Student: The target is a DUF2283 domain-containing protein from an Anaerolineae bacterium: MTPYTHDYHRDADILEVFFADEEATAAVHLTPDIVLHFRAEDGRAISLIFNNFSHLARPDEYGPRAFRLEAEQWPEPLRAVVWRILTSAPANEWLVISSYYPPRVRRAIPLAAVRPVHVPAAL

The starting nanobody, with residues numbered sequentially, is: QVQLVESGGGLVQAGGSLRLSCAASGFTLSNYNMYWYRQAPGKEREWVAAIISIIDTIEYADSVKGRFTISRDNAKNTVYLQMNSLKPEDTAVYYCYVFKRRSYWGQGTQVTVSA

Tutor: Every structure and effect on binding here is a computed prediction, not a measurement.

Student: What does Y32->E do to the strength of the complex?

Tutor: It is predicted to weaken it greatly. The binder's Y32, in CDR1, rests against the target's F18 and E23 and hydrogen bonds to E23. With glutamate, no reliable binding arrangement emerges. Removing a ring beside F18 and bringing a negative charge near E23 probably both hurt.

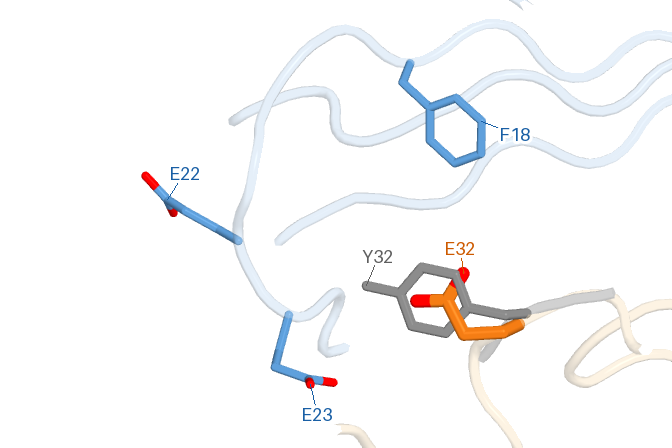
Y32->E beside the target's F18, E22 and E23, with the old side chain gray, the new one orange and target residues blue. Here and below, any dashes link polar atoms that lie close in one sampled model; some don't hold up in repeat predictions, and the text doesn't count them.

Student: Does S53->L, in CDR2, weaken binding?

Tutor: Yes, sharply, in the prediction. Serine hydrogen bonds to the target's H37, whereas leucine can only lean against it. The binder's Y35 picks up contact with the target's I14, but that doesn't compensate. The histidine seems to prefer a small polar partner.

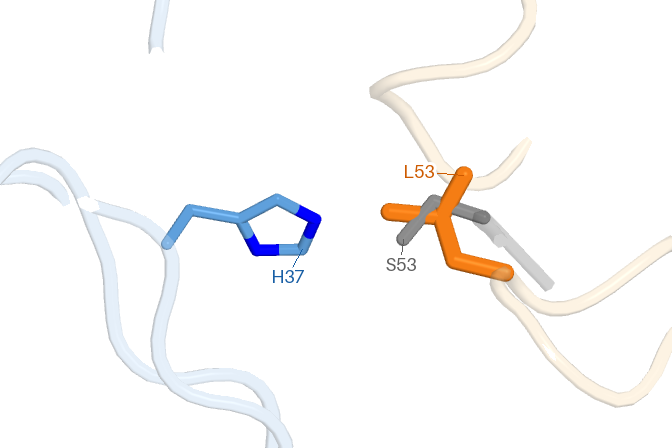
S53->L with the target's H37.

Student: Would F27->L be worth keeping for binding purposes?

Tutor: Not especially; predicted binding hardly changes. Either side chain at this CDR1 position only grazes the target's E23. A salt bridge appears between the binder's K100 and E23 without any clear benefit, so the baseline keeps F27.

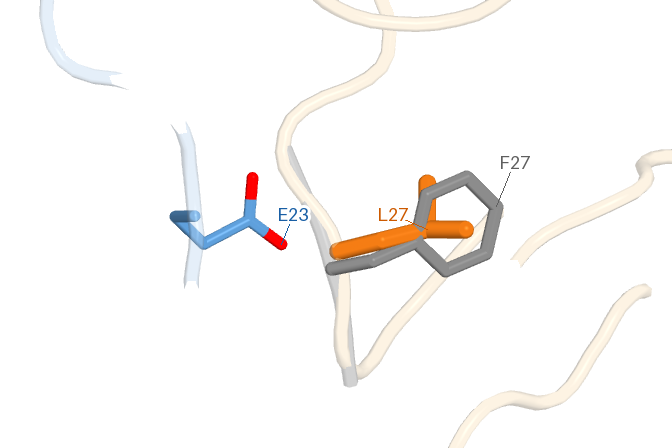
F27->L near the target's E23.

Student: Quick check on N33->D: gain, loss, or wash?

Tutor: A large predicted loss. N33, in CDR1, sits against the target's E16, and the mutant finds no convincing way to dock. Aspartate is nearly the same shape as asparagine, so repulsion from that glutamate is the likely cause.

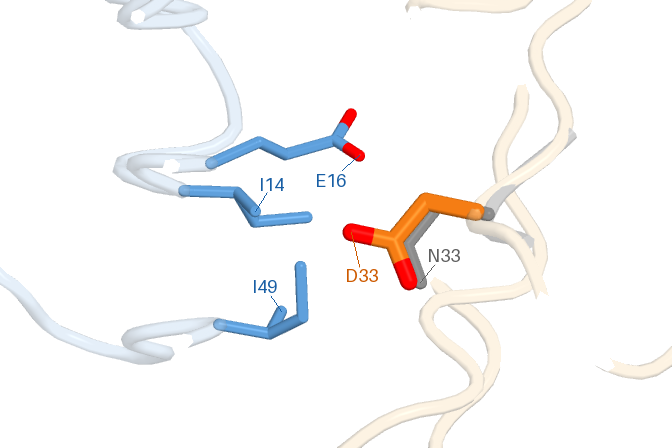
N33->D laid onto the baseline's pose, with the target's I14, E16 and I49.

Student: With R101->Q, does the binder hold onto the target any differently?

Tutor: Yes, its modelled hold is weaker. In CDR3, R101 lies along the target's F18 through D21, bonding to F19's backbone, while its own backbone bonds to the target's T5. Glutamine manages only contact with D21 and a hydrogen bond to A20's backbone. Elsewhere, the binder's I54 reaches the target's V35, and K100 trades its bond to D21's backbone for a salt bridge with that residue. The shorter side chain probably covers too little of this stretch.

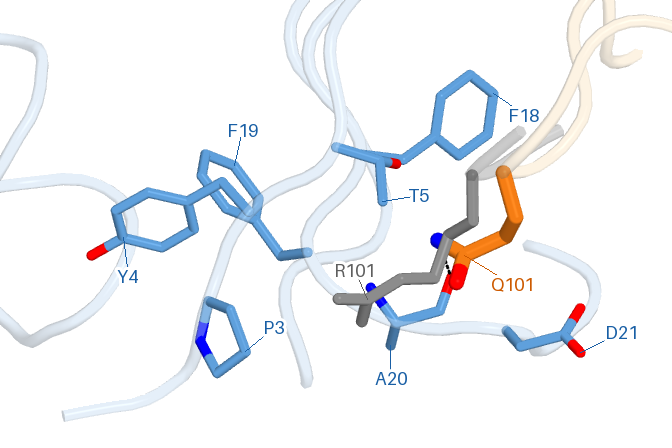
R101->Q with the target's P3 to T5 and F18 to D21.

Student: Good or bad for binding: F99->H?

Tutor: Very bad, by the prediction. F99, in CDR3, lies across the target's strand residues T5, H6, D7, E16 and F18. With histidine, the complex has no dependable pose. A smaller, more polar ring apparently cannot replace phenylalanine's broad hydrophobic face.

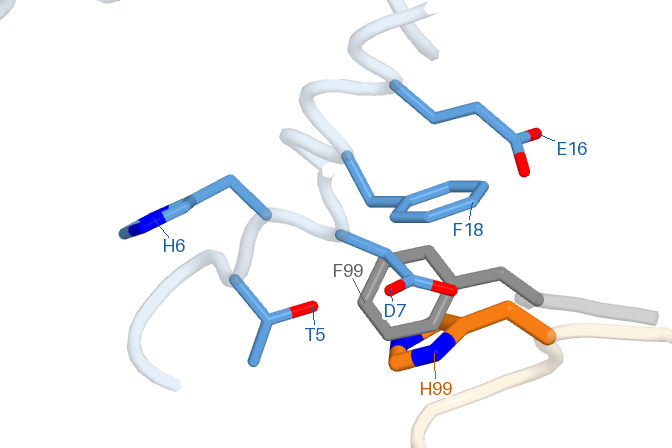
F99->H among the target's T5, H6, D7, E16 and F18.

Student: What does Y97->F/R101->K do to the complex?

Tutor: It is predicted to weaken it severely, leaving the docking uncertain. Y97, in CDR3, hydrogen bonds to the target's D7 and touches H9, and phenylalanine lacks the hydroxyl for that bond. Lysine keeps R101's charge but loses the flat guanidinium group. This mutant alone cannot say which swap is responsible.

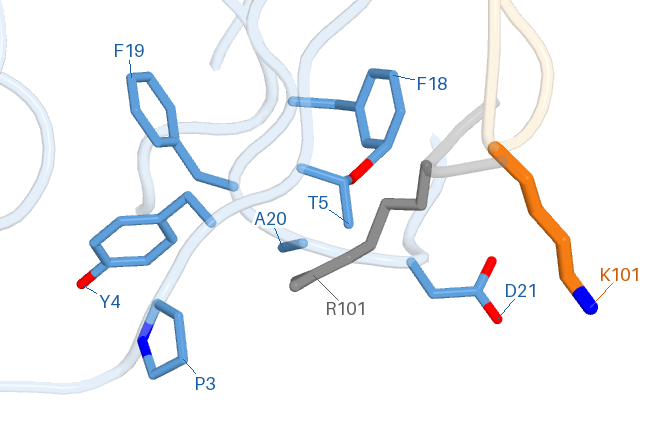
The R101->K swap with the target's P3 to T5 and F18 to D21.

Student: Does N31->L, in CDR1, weaken binding?

Tutor: No, it is predicted to strengthen it, and this mutant becomes the baseline. Asparagine hydrogen bonds to the target's E23 and the backbone of A24; leucine simply nestles against E23. The binder's T28 gains a hydrogen bond to E23 while Y32 loses one. Perhaps covering the glutamate's carbon stem is worth more than exposed bonds that compete with water, though the contacts don't settle it.

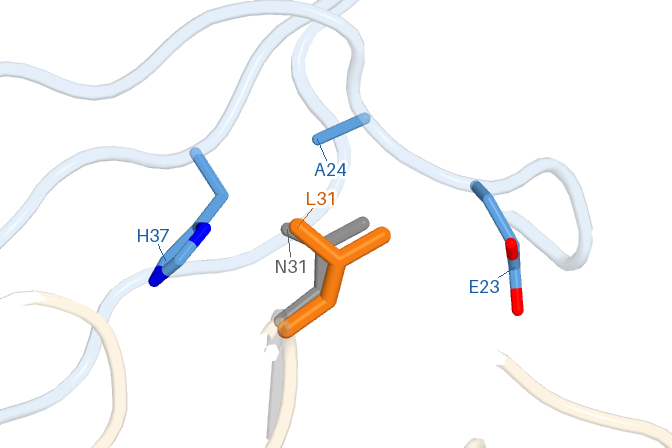
N31->L with the target's E23, A24 and H37.

Student: If T28->P/S103->G were adopted, would it be worth keeping?

Tutor: No, predicted binding falls steeply. T28, in CDR1, makes two hydrogen bonds to the target's E23, one through its backbone. Proline has neither a hydroxyl nor a backbone NH, and merely touches E23. In CDR3, S103 brushes the target's D7, while glycine makes no lasting contact.

The binder's F99 also slips off T5 and E16, and K100 loses its bond to D21's backbone, despite new contacts from N33 to E16 and from I55 to the target's V35. Either the lost bonds or a looser CDR3 could be to blame.

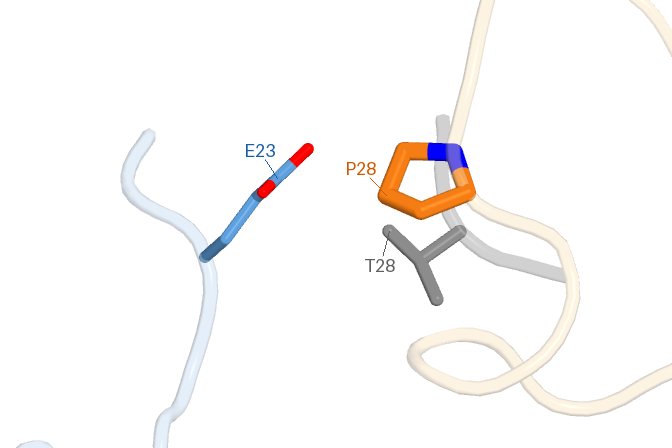
The T28->P swap beside the target's E23.

Student: N33->M: gain, loss, or wash?

Tutor: A heavy predicted loss, with no trustworthy pose. Methionine is uncharged, so repulsion from the target's E16 cannot be the whole story at this position. Taken with aspartate, it suggests the space beside E16 suits something compact, polar and neutral.

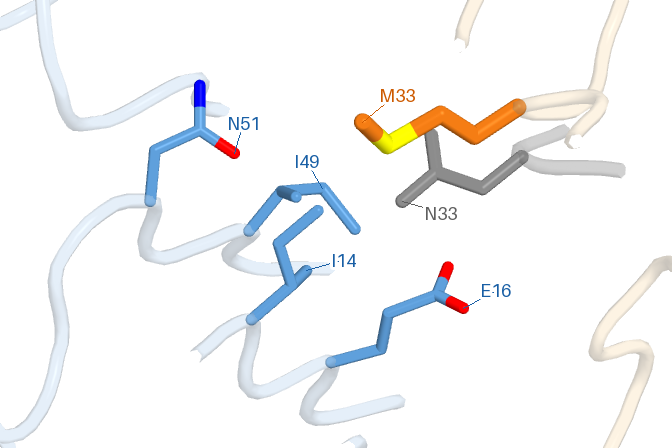
N33->M with the target's I14, E16, I49 and N51.

Student: If we swap in R101->L, does the binder hold on any differently?

Tutor: Yes, it is expected to lose some grip. Leucine retains the backbone bond to the target's T5 and the contacts with F18, A20 and D21, but drops the hydrogen bond to F19's backbone. K100 again switches from D21's backbone to a salt bridge. Hydrophobicity alone seems insufficient; like glutamine, leucine may lack the necessary reach and breadth.

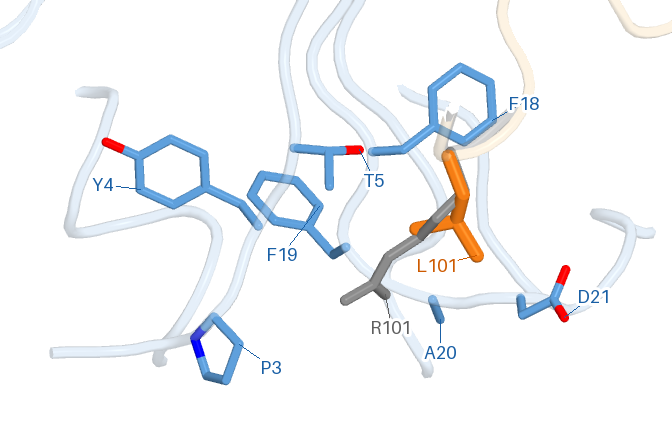
R101->L with the target's P3 to T5 and F18 to D21.

Student: Good or bad for binding: F27->W/L31->R?

Tutor: Very bad in the prediction, which yields no credible arrangement. In the baseline, L31 rests on the target's E23 and F27 skims it. Arginine might look a natural partner for glutamate, but both swaps add bulk to CDR1 and could distort the loop. Their effects can't be separated.

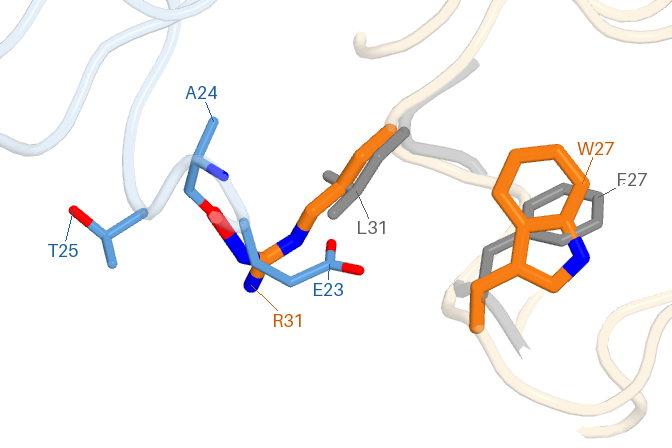
L31->R and F27->W with the target's E23, A24 and T25.

Student: What does F99->L do to binding strength?

Tutor: It greatly reduces predicted binding, and the pose becomes unreliable. Leucine is hydrophobic but branched, without the flat ring that spans the target's strands from T5 to F18. Together with histidine, this suggests that shape and nonpolar character both matter.

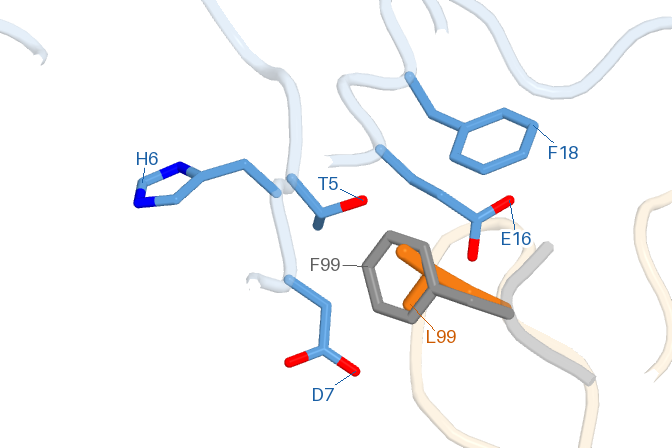
F99->L among the target's T5, H6, D7, E16 and F18.

Student: Does I55->D/R101->Y weaken binding?

Tutor: No, predicted binding improves, and both swaps join L31 in the baseline. In CDR2, I55 only leans on the target's H29, whereas aspartate hydrogen bonds to it. The neighboring I54 leaves the target's H37 and settles against its V28, H29 and V35.

In CDR3, Y101 keeps the backbone bond to the target's T5 and lies against F18, A20 and D21, now adding T5 and F19. Arginine's bond to F19's backbone goes, as does K100's to D21's backbone. A broad ring plausibly covers this surface well, so a positive charge seems dispensable, but neither swap can take the credit alone.

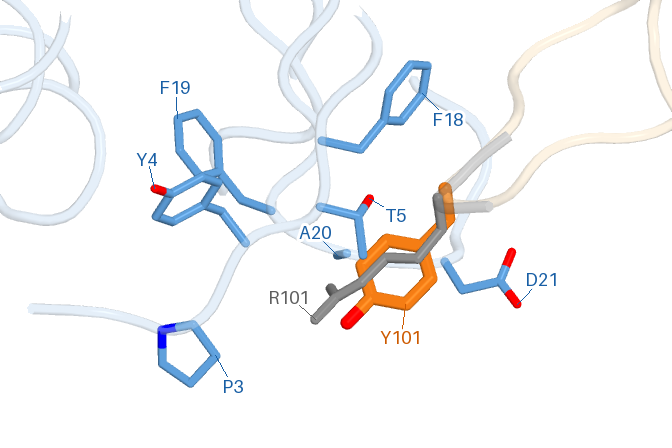
The R101->Y swap with the target's P3 to T5 and F18 to D21.

Student: Would Y35->D be worth keeping?

Tutor: No, computed binding drops drastically, and no clear pose remains. The binder's Y35, at the end of CDR1, both presses against and hydrogen bonds to the target's H9 and E16. Aspartate is probably too short to bridge them, and it brings a like charge toward E16.

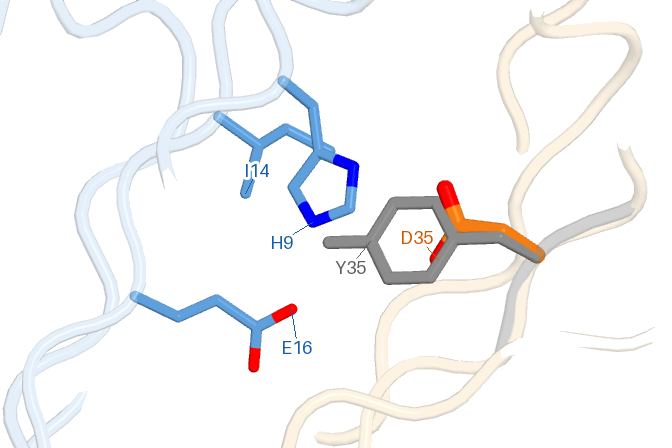
Y35->D laid onto the baseline's pose, with the target's H9, I14 and E16.

Student: And I54->V: gain, loss, or wash?

Tutor: A predicted wash. I54 fits against the target's A27, V28, H29 and V35, while the shorter valine only brushes A27, H29, V35 and H37. Snug contact at this spot in CDR2 apparently contributes little. The baseline keeps isoleucine.

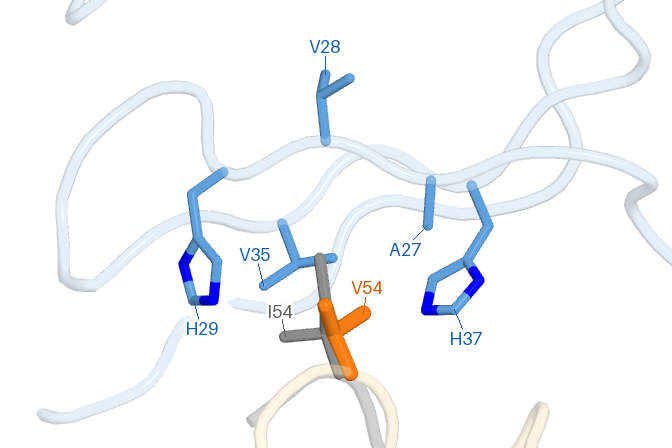
I54->V with the target's A27, V28, H29, V35 and H37.

Student: With Y97->F on its own, does the binder hold on any differently?

Tutor: Not really; the predicted hold is about the same, and Y97 stays. The ring still rests on the target's H9, and the hydrogen bond to D7 seems expendable. That points toward lysine, or the combination, as the trouble in Y97->F/R101->K, although the baseline has changed since then.

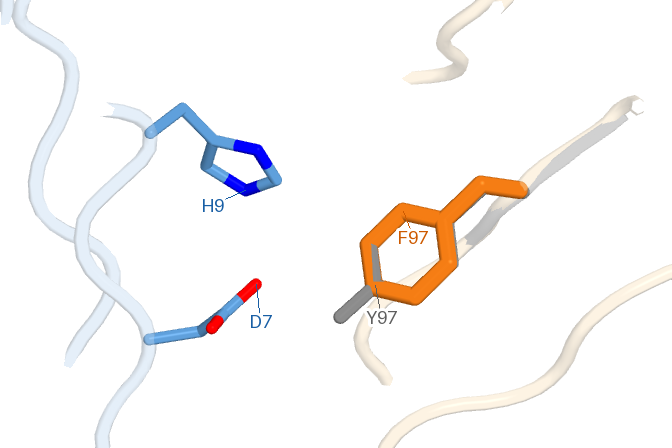
Y97->F with the target's D7 and H9.

Student: Good or bad for binding: F99->T?

Tutor: Very bad, as modelled. Threonine hydrogen bonds to the target's D7 and touches D7 and F18, but gives up T5, H6 and E16. The binder's Y101 also gains a bond to the backbone of the target's P3. These polar gains apparently cannot replace the surface that phenylalanine covers.

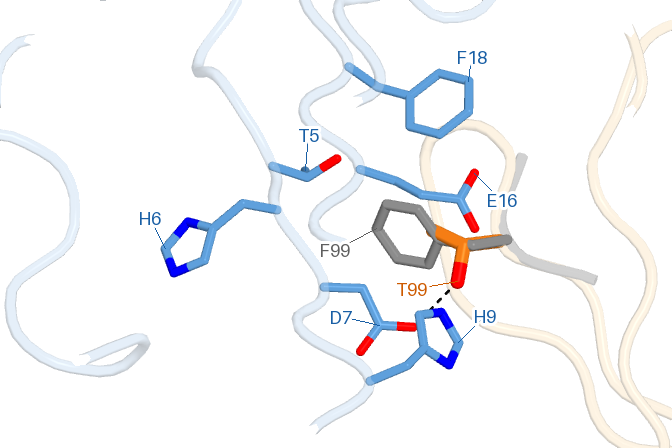
F99->T with the target's T5, H6, D7, H9, E16 and F18.

Student: Which design comes out best overall?

Tutor: The one carrying N31->L/I55->D/R101->Y, which has a confidently modelled interface and is predicted to bind far better than the start: QVQLVESGGGLVQAGGSLRLSCAASGFTLSLYNMYWYRQAPGKEREWVAAIISIDDTIEYADSVKGRFTISRDNAKNTVYLQMNSLKPEDTAVYYCYVFKYRSYWGQGTQVTVSA

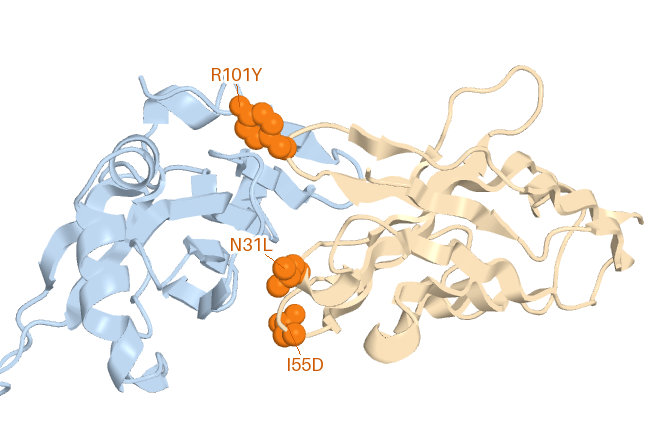
The whole final complex, with the target pale blue, the binder pale orange and side chains that differ from the start as orange spheres.

Student: So what does this target want from a binder?

Tutor: The predictions favor broad aromatic side chains across its strands. On the binder, that means F99 over the target's T5 to D7, E16 and F18, Y35 bridging H9 and E16, and Y32 against F18 and E23. They favor small, neutral polar residues at binder positions 33 and 53, facing the target's E16 and H37. The binder's Y37 and W47 add framework contacts with the target's H9 and its D11 and A12, respectively, though their importance is untested.

Around the target's E23, the preference is for leucine at binder position 31, with T28 supplying hydrogen bonds. Position 101 appears to need a large, flat side chain along the target's F18 to D21, and tyrosine there does best when paired with D55 bonding to the target's H29. Modest changes are tolerated at binder positions 27, 54 and 97.

The predictions argue against acidic swaps facing the target's E16 or E23, longer hydrophobic residues at 33 or 53, glutamine or leucine at 101, and trading F99's ring for something smaller or more polar.